# Nanobody variants against a Streptomyces receiver domain

Target, from a Streptomyces cyclic-phosphate processing receiver domain-containing protein: MAGLYIDDLRNPQQPLDIARNSQEAINYVKQNGCPSYISFDHDLGGDDTAMNFVKWLVEYDMDQNGTVIPENFDFNVHSAN

Starting nanobody: QVQLVESGGGLVQAGGSLRLSCTASGRTEGLYVVAWFRQAPGKERDRVSAINMETGRTWYHDSVKGRFTISRDNAKNTVYLQMNSLKPEDTAVYYCAAPRLKPSSVGLRFLYWGQGTQVTVSS

The two are predicted to dock like this:
Amino acid sequence: MAGLYIDDLRNPQQPLDIARNSQEAINYVKQNGCPSYISFDHDLGGDDTAMNFVKWLVEYDMDQNGTVIPENFDFNVHSAN
Amino acid sequence: QVQLVESGGGLVQAGGSLRLSCTASGRTEGLYVVAWFRQAPGKERDRVSAINMETGRTWYHDSVKGRFTISRDNAKNTVYLQMNSLKPEDTAVYYCAAPRLKPSSVGLRFLYWGQGTQVTVSS
């Protein structure tokens, strides 16, 4: 399953790869490419947010001439609430 | 919802200049990147230039570098494309577009598009 779960504390119930903060998620994408699915915790600790990673991903895709983000890419913000 | 409206297209002789405008309205929070695309008859749509609305960083297609300049006016929610030294090959419908920064099955790709403005460069 090609998916990434970004959460500083929790683990996914599905067999997703895990990043504990946005920098780990950035490293994951640079090494493995962008998965077709990413699920974020809204708050990744401190000033680290899902939106900061999303903004980085958009620019990275632009730098790579639109070849990073898959055609059917989806992302969600998962919350404890 | 974000609406994008282009203006400034027209007919111009080769070597001439035009300035296109793209004005955003509606829920413009989170407009992060705005890009200009163009599509000539029988050709695929190509990205010409883009600007980061927060930082001012720019991207240009090689075919327009040195001739086109993208800029922004955040107070007016407007992006400009100054096109100089125009060539007949620049003839196309020009569209402004922006990515959607919300969760969706097709999120982060350019989903908001204007209706386009025609640019015609005569020889």

The site comprised a helical face of the target, running from A50 to D63, and neighbouring loop and strand residues including I69, F73 and F75. Initially, the nanobody's CDR1 lay against the helix, CDR2 met the charged target residues K55, E59 and D63, and CDR3 covered a hydrophobic patch between helix and strand. Residues are numbered sequentially along each chain, without an antibody numbering scheme.

All structures and outcomes here are computer predictions, not experimental measurements. Mutations were made in the nanobody, and each variant was compared with its parent, the best design up to that point.

## CDR3 and the hydrophobic patch

P99I/G107S/L108A strengthened the modelled interaction and became the parent. Binder I99 packed against target V58, which proline had only grazed, while S107 made little contact. A108 gave up the leucine's broad contact with the patch, but binder L101 gained target V54 and K55, and binder V106 gained target F40. The loop may have settled better as a whole, though no single mutation could be credited.

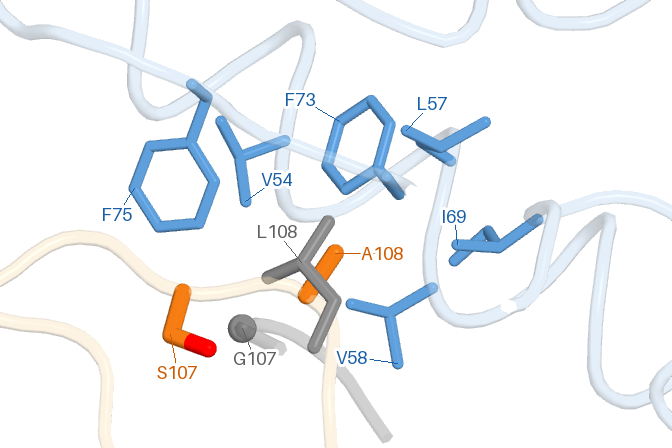
L108A and G107S near target V58, I69, F73 and F75, with old side chains gray, new ones orange and target residues blue. Here and below, any dashes link polar atoms that lie close in one sampled model; the text follows the consensus of the predictions, so the two can differ.

With L101I/V106I/A108L, the modelled interaction was essentially unchanged, and the parent was kept. The restored binder L108 packed on target V54, I69 and F73, and I106 added target M51, while I101 lost target K55. Extra hydrophobic bulk brought no net benefit.

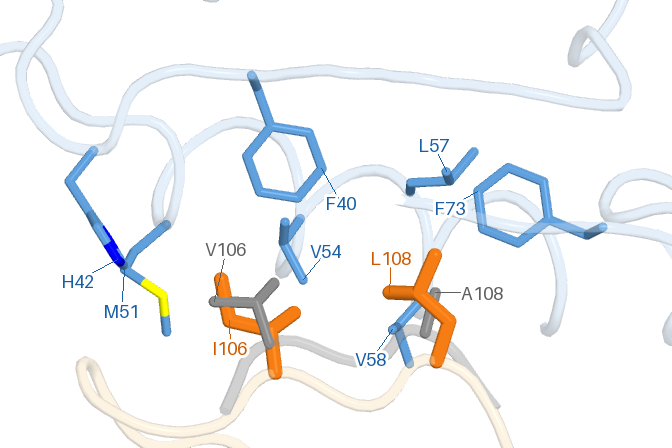
V106I and A108L beside target F40, M51, V54 and F73.

## The helix face and the loops around it

Y32K/N52F/E54G/P103L made the modelled interaction much weaker, leaving no reliable pose. In the parent, binder Y32 packed on target K55 and V58, N52 hydrogen-bonded to target E59, E54 paired with target K55, and P103 rested on target H42. Removing an acid and adding a lysine near target K55 was plausibly unfavourable.

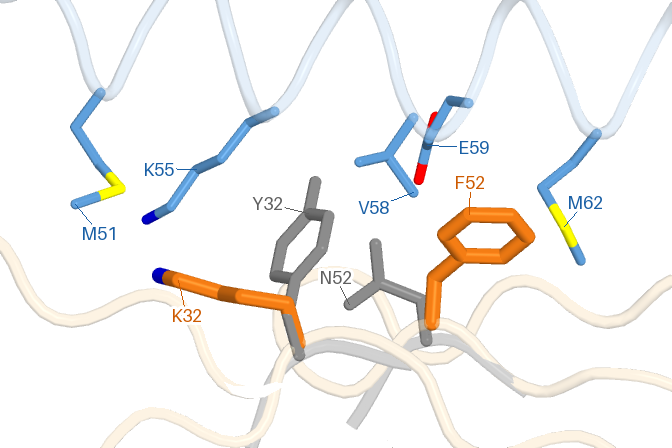
Y32K and N52F near target K55, V58, E59 and M62, with the variant overlaid on the parent's pose.

I99T/L101I/S107R/A108V left the modelled strength about level and was not adopted. Binder V108 packed on target V58, I69 and F73, but T99 only brushed target V58, I101 lost target M51, and R107 found no stable partner. Gains and losses may have cancelled.

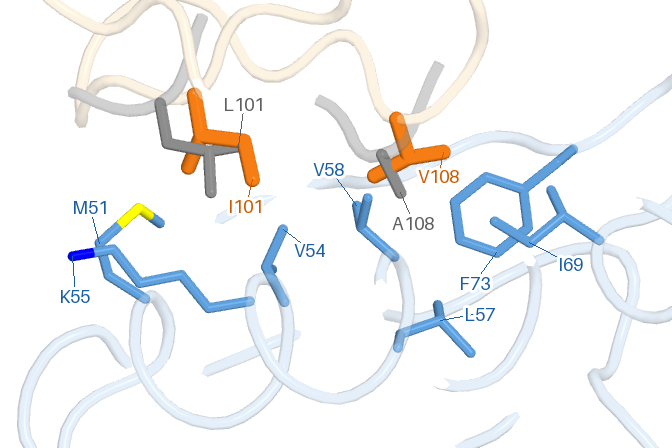
L101I and A108V among target M51, V54, K55, V58, I69 and F73.

A50I/W59Q/K102W likewise made no clear difference to the modelled interaction, so the parent stayed. Binder Q59 kept contact with target M62 but lost the tryptophan's packing on target E59 and hydrogen bond to target D63. Binder I50 now packed on target M62, and binder R47 formed a salt bridge with target D61, perhaps compensating. W102 remained peripheral.

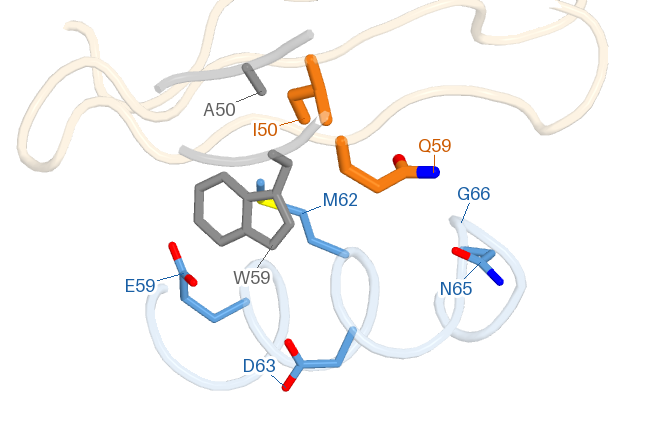
W59Q and A50I near target E59, M62, D63 and N65.

After Y32F/L101V/V106I/R109G, the modelled interaction was comparable to that of the parent, which was retained. Binder F32 and V101 preserved their predecessors' helix contacts, and I106 exchanged target F40 for M51. G109 lost the arginine's hydrogen bond to the backbone of target P70.

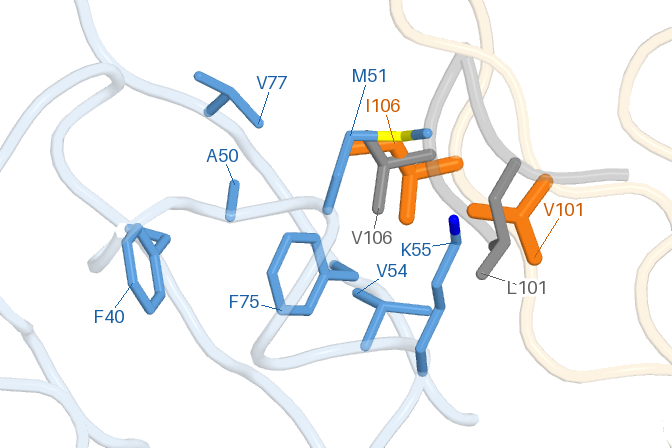
V106I and L101V beside target M51, V54, K55 and F75.

N52L/R57K/W59L/A108G weakened the modelled interaction sharply, and the nanobody took a different pose. Binder L52 and L59 packed on target M62 but could not reproduce the hydrogen bonds to target E59 and D63. K57 bridged only to target D63, whereas arginine had reached both acids, and G108 lay loosely near target H42. These polar contacts may have helped set the orientation.

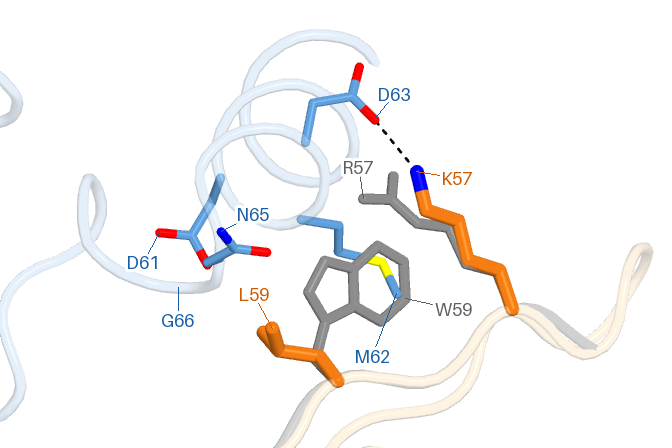
W59L and R57K near target M62, D63, N65 and G66, with the parent overlaid on the new pose.

Y32F/L101V/V106I/F110Y gave a stronger modelled interaction and became the new parent. Binder I106 packed on target A50, M51, V54 and F75, while F32 and V101 stayed on the helix. Y110 drew back from target M62, which binder V33 and A50 now contacted, and binder P103 gained target M51. The earlier variant with R109G in place of F110Y had been level, so keeping the arginine, adding the tyrosine, or both appeared to matter.

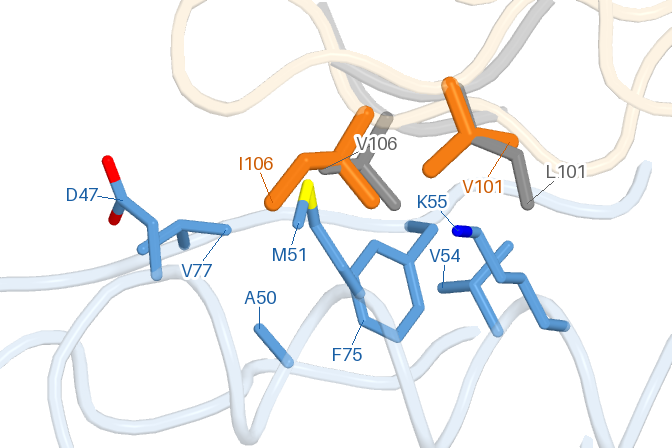
V106I and L101V against target A50, M51, V54, K55 and F75.

## The charged residues and the adjoining patch

The modelled interaction weakened with E54Q/I106R/A108I. Binder Q54 reduced the salt bridge with target K55 to a hydrogen bond. R106 abandoned the isoleucine's hydrophobic contacts and only skimmed target D74 and F75, as might be expected of a charged side chain at a nonpolar surface. Wider packing by I108 did not rescue the variant.

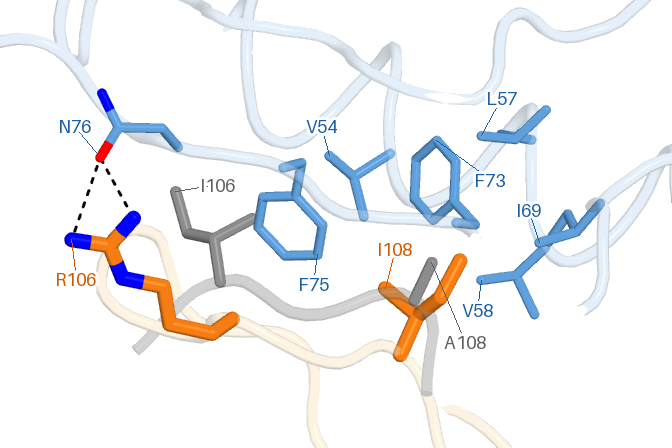
A108I and I106R near target V58, I69, F73 and F75.

N52R/T55I/W59D produced a far weaker modelled interaction. Binder R52 formed salt bridges with target E59 and D63, and I55 made only glancing contact. However, binder D59 lost the tryptophan's packing and placed a negative charge beside target D63, a likely source of repulsion.

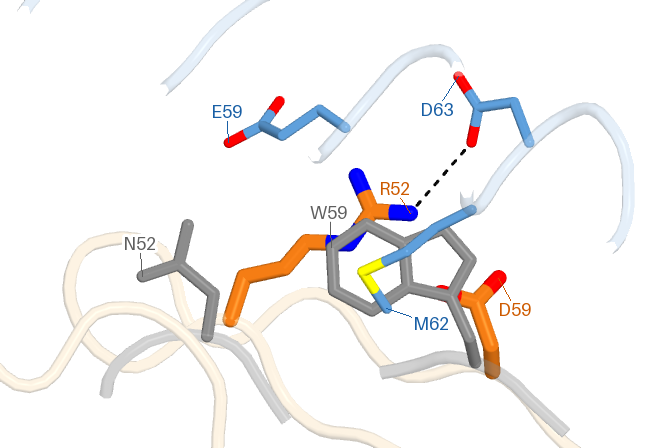
W59D and N52R facing target E59, M62 and D63.

For R57F/V101I/P103Y, the modelled interaction was weaker. Binder F57 lay against target E59, M62 and D63 but could not pair with the acids, and the neighbouring W59 lost its hydrogen bond to target D63. I101 lost target M51, while Y103 added target H42. The new packing apparently did not replace the salt bridges.

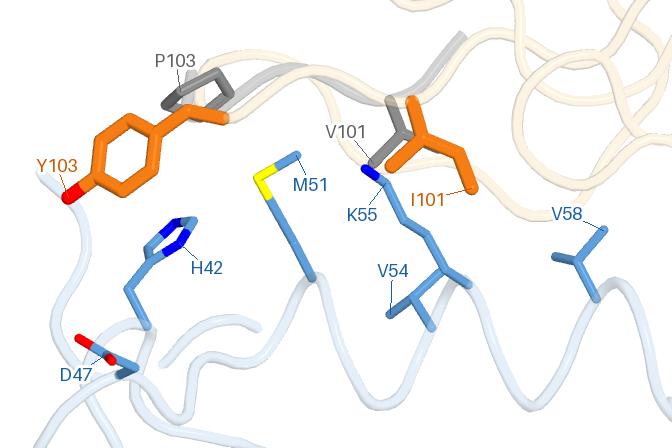
V101I and P103Y near target H42, M51, V54 and K55.

F32K/R57Y/V101D/I106L greatly weakened the modelled interaction, and no dependable pose emerged. The variant put charges at binder positions 32 and 101, which had packed on the helix, and removed the arginine that paired with target E59 and D63. Either change could have been costly, and the effect of L106 could not be separated.

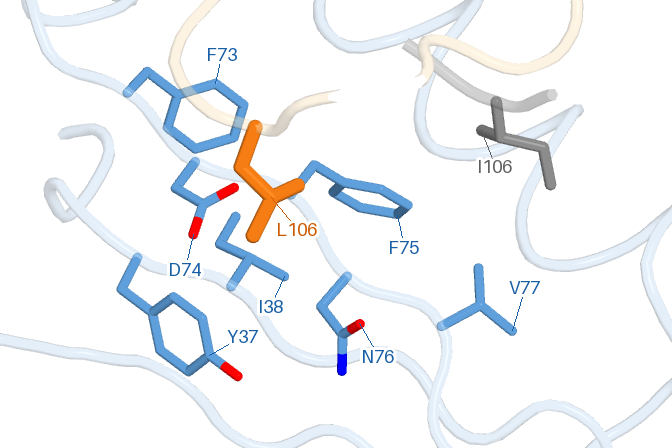
I106L near target F73, F75 and V77, with the variant overlaid on the parent's pose.

E54D/R57S/I99P/R109N also left the modelled interaction much weaker and the pose uncertain. Binder D54 kept its charge but had less reach toward target K55, and S57 could not form salt bridges. P99 replaced a side chain that had packed on target V58, whereas R109 had made little contact in this parent. Disruption of the charge pairs was a plausible cause.

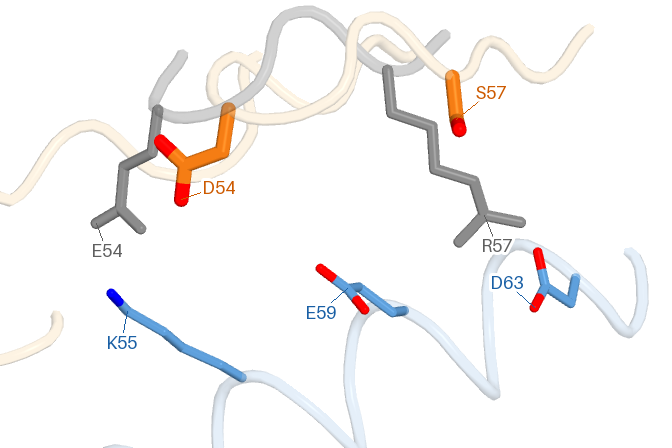
R57S and E54D with target K55, E59 and D63.

A large drop in modelled strength followed F32W/W59Y/P103N/A108Y. Binder W32 kept the phenylalanine's contacts, and Y108 packed on target I69, F73 and F75. Y59 hydrogen-bonded to target E59 instead of D63, binder R57 lost its bridge to target E59, and N103 loosened from target M51. These losses may have contributed, but the contacts did not fully explain the size of the drop.

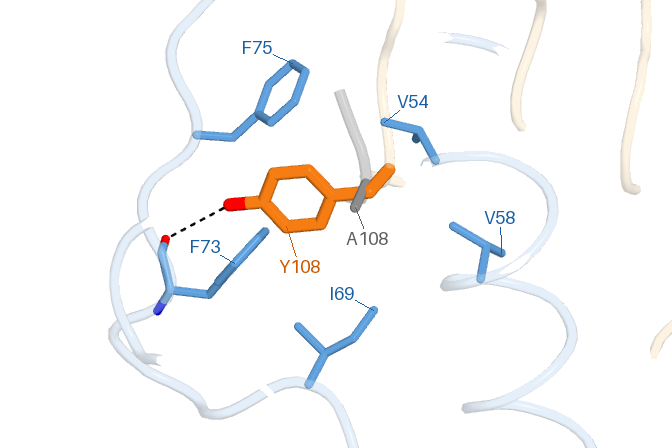
A108Y among target V58, I69, F73 and F75.

## The rim and centre of the helix contact

V33I/R100V/K102T made the modelled interaction stronger and was carried forward as the parent. Binder I33 packed on target M62, as valine had. Position 100 still had no persistent target contact, and position 102 still only grazed target M51. The contacts did not explain the gain, although a better fit at position 33 or less positive charge on CDR3 might have helped.

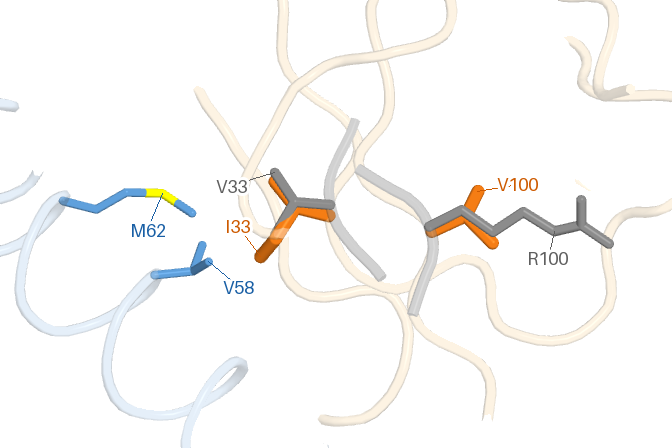
V33I and R100V, shown with target V58 and M62.

With I33V/T102K/I106Y, the modelled interaction became weaker. The two reversions left their contacts unchanged. Binder Y106 gained a hydrogen bond to target H42 but lost packing on target F75, suggesting a poorer fit than isoleucine, though the reversions may have shared the cost.

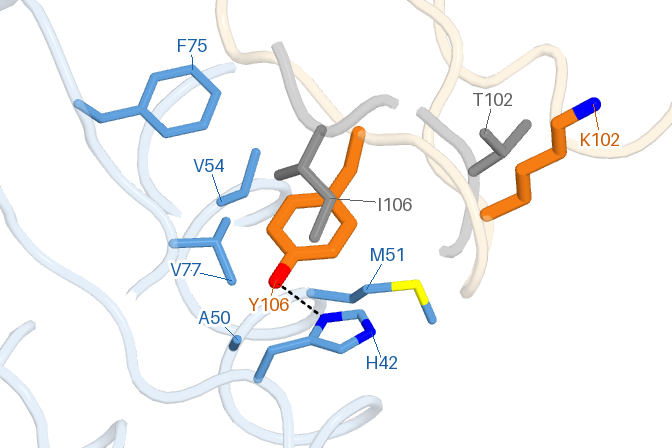
I106Y and T102K near target H42, A50, M51, V54 and F75.

N52P/P103V/Y110F weakened the modelled interaction substantially. Binder P52 packed on target E59 and M62 but could not donate the asparagine's hydrogen bond, and binder W59 lost its contacts with target E59 and D63. V103 loosened from target M51, and F110 made no lasting contact. Adding one proline and removing another may also have reshaped both loops.

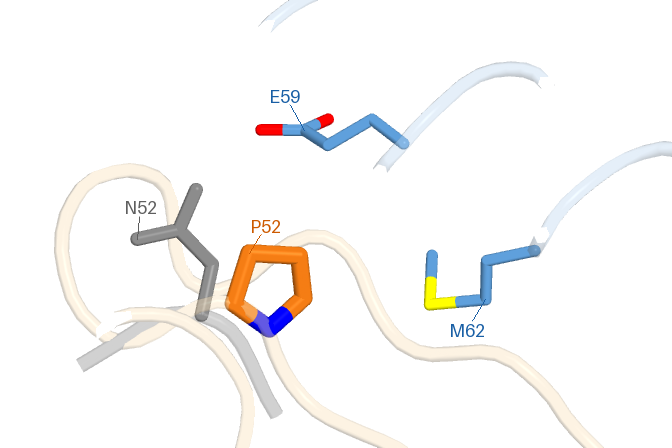
N52P beside target E59 and M62.

F32M/R57K/V101I yielded a weaker modelled interaction. Binder M32 and I99 both lost packing on target V58, while I101 kept the valine's contacts. K57 again paired with target D63 but not E59, consistent with arginine's broader charged group being better suited to spanning the two acids.

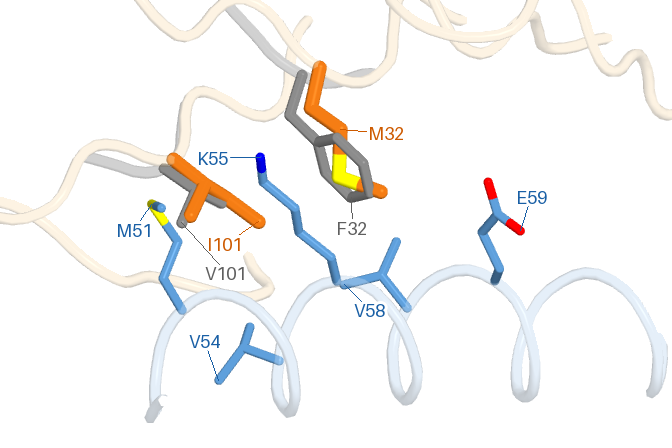
V101I and F32M along target M51, K55, V58 and E59.

## What the target wants from a binder

The best design was Y32F/V33I/P99I/R100V/L101V/K102T/V106I/G107S/L108A/F110Y. Its predicted interface was confident, and its modelled interaction was far stronger than that of the starting nanobody.

Final sequence: QVQLVESGGGLVQAGGSLRLSCTASGRTEGLFIVAWFRQAPGKERDRVSAINMETGRTWYHDSVKGRFTISRDNAKNTVYLQMNSLKPEDTAVYYCAAIVVTPSSISARYLYWGQGTQVTVSS

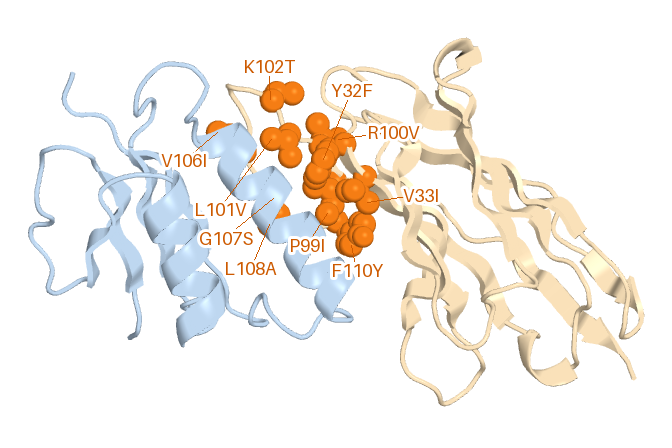
The final complex, with the target pale blue, the nanobody pale orange and side chains that differ from the start as orange spheres.

The predictions favoured a polar CDR2 matched to the helix: binder E54 for target K55, N52 for target E59, and R57 spanning target E59 and D63. Every variant altering one of these was predicted to be weaker, although each carried other mutations too. Binder W59 supplied packing on target M62 and a hydrogen bond to target D63, and glutamine was its only replacement found in a variant that held level.

Elsewhere, the predictions favoured hydrophobic side chains of moderate size. Binder F32 and I99 covered target V58, I33 met target M62, V101 and P103 lay on target M51, and I106 reached from the helix to target F75. Alanine sufficed at binder position 108, where larger residues added contacts without any accompanying predicted gain.

The predictions argued against charges at binder positions 32, 101 and 106, an acid facing target D63, replacement of binder P103, and trading the polar pairs of CDR2 for hydrophobic bulk.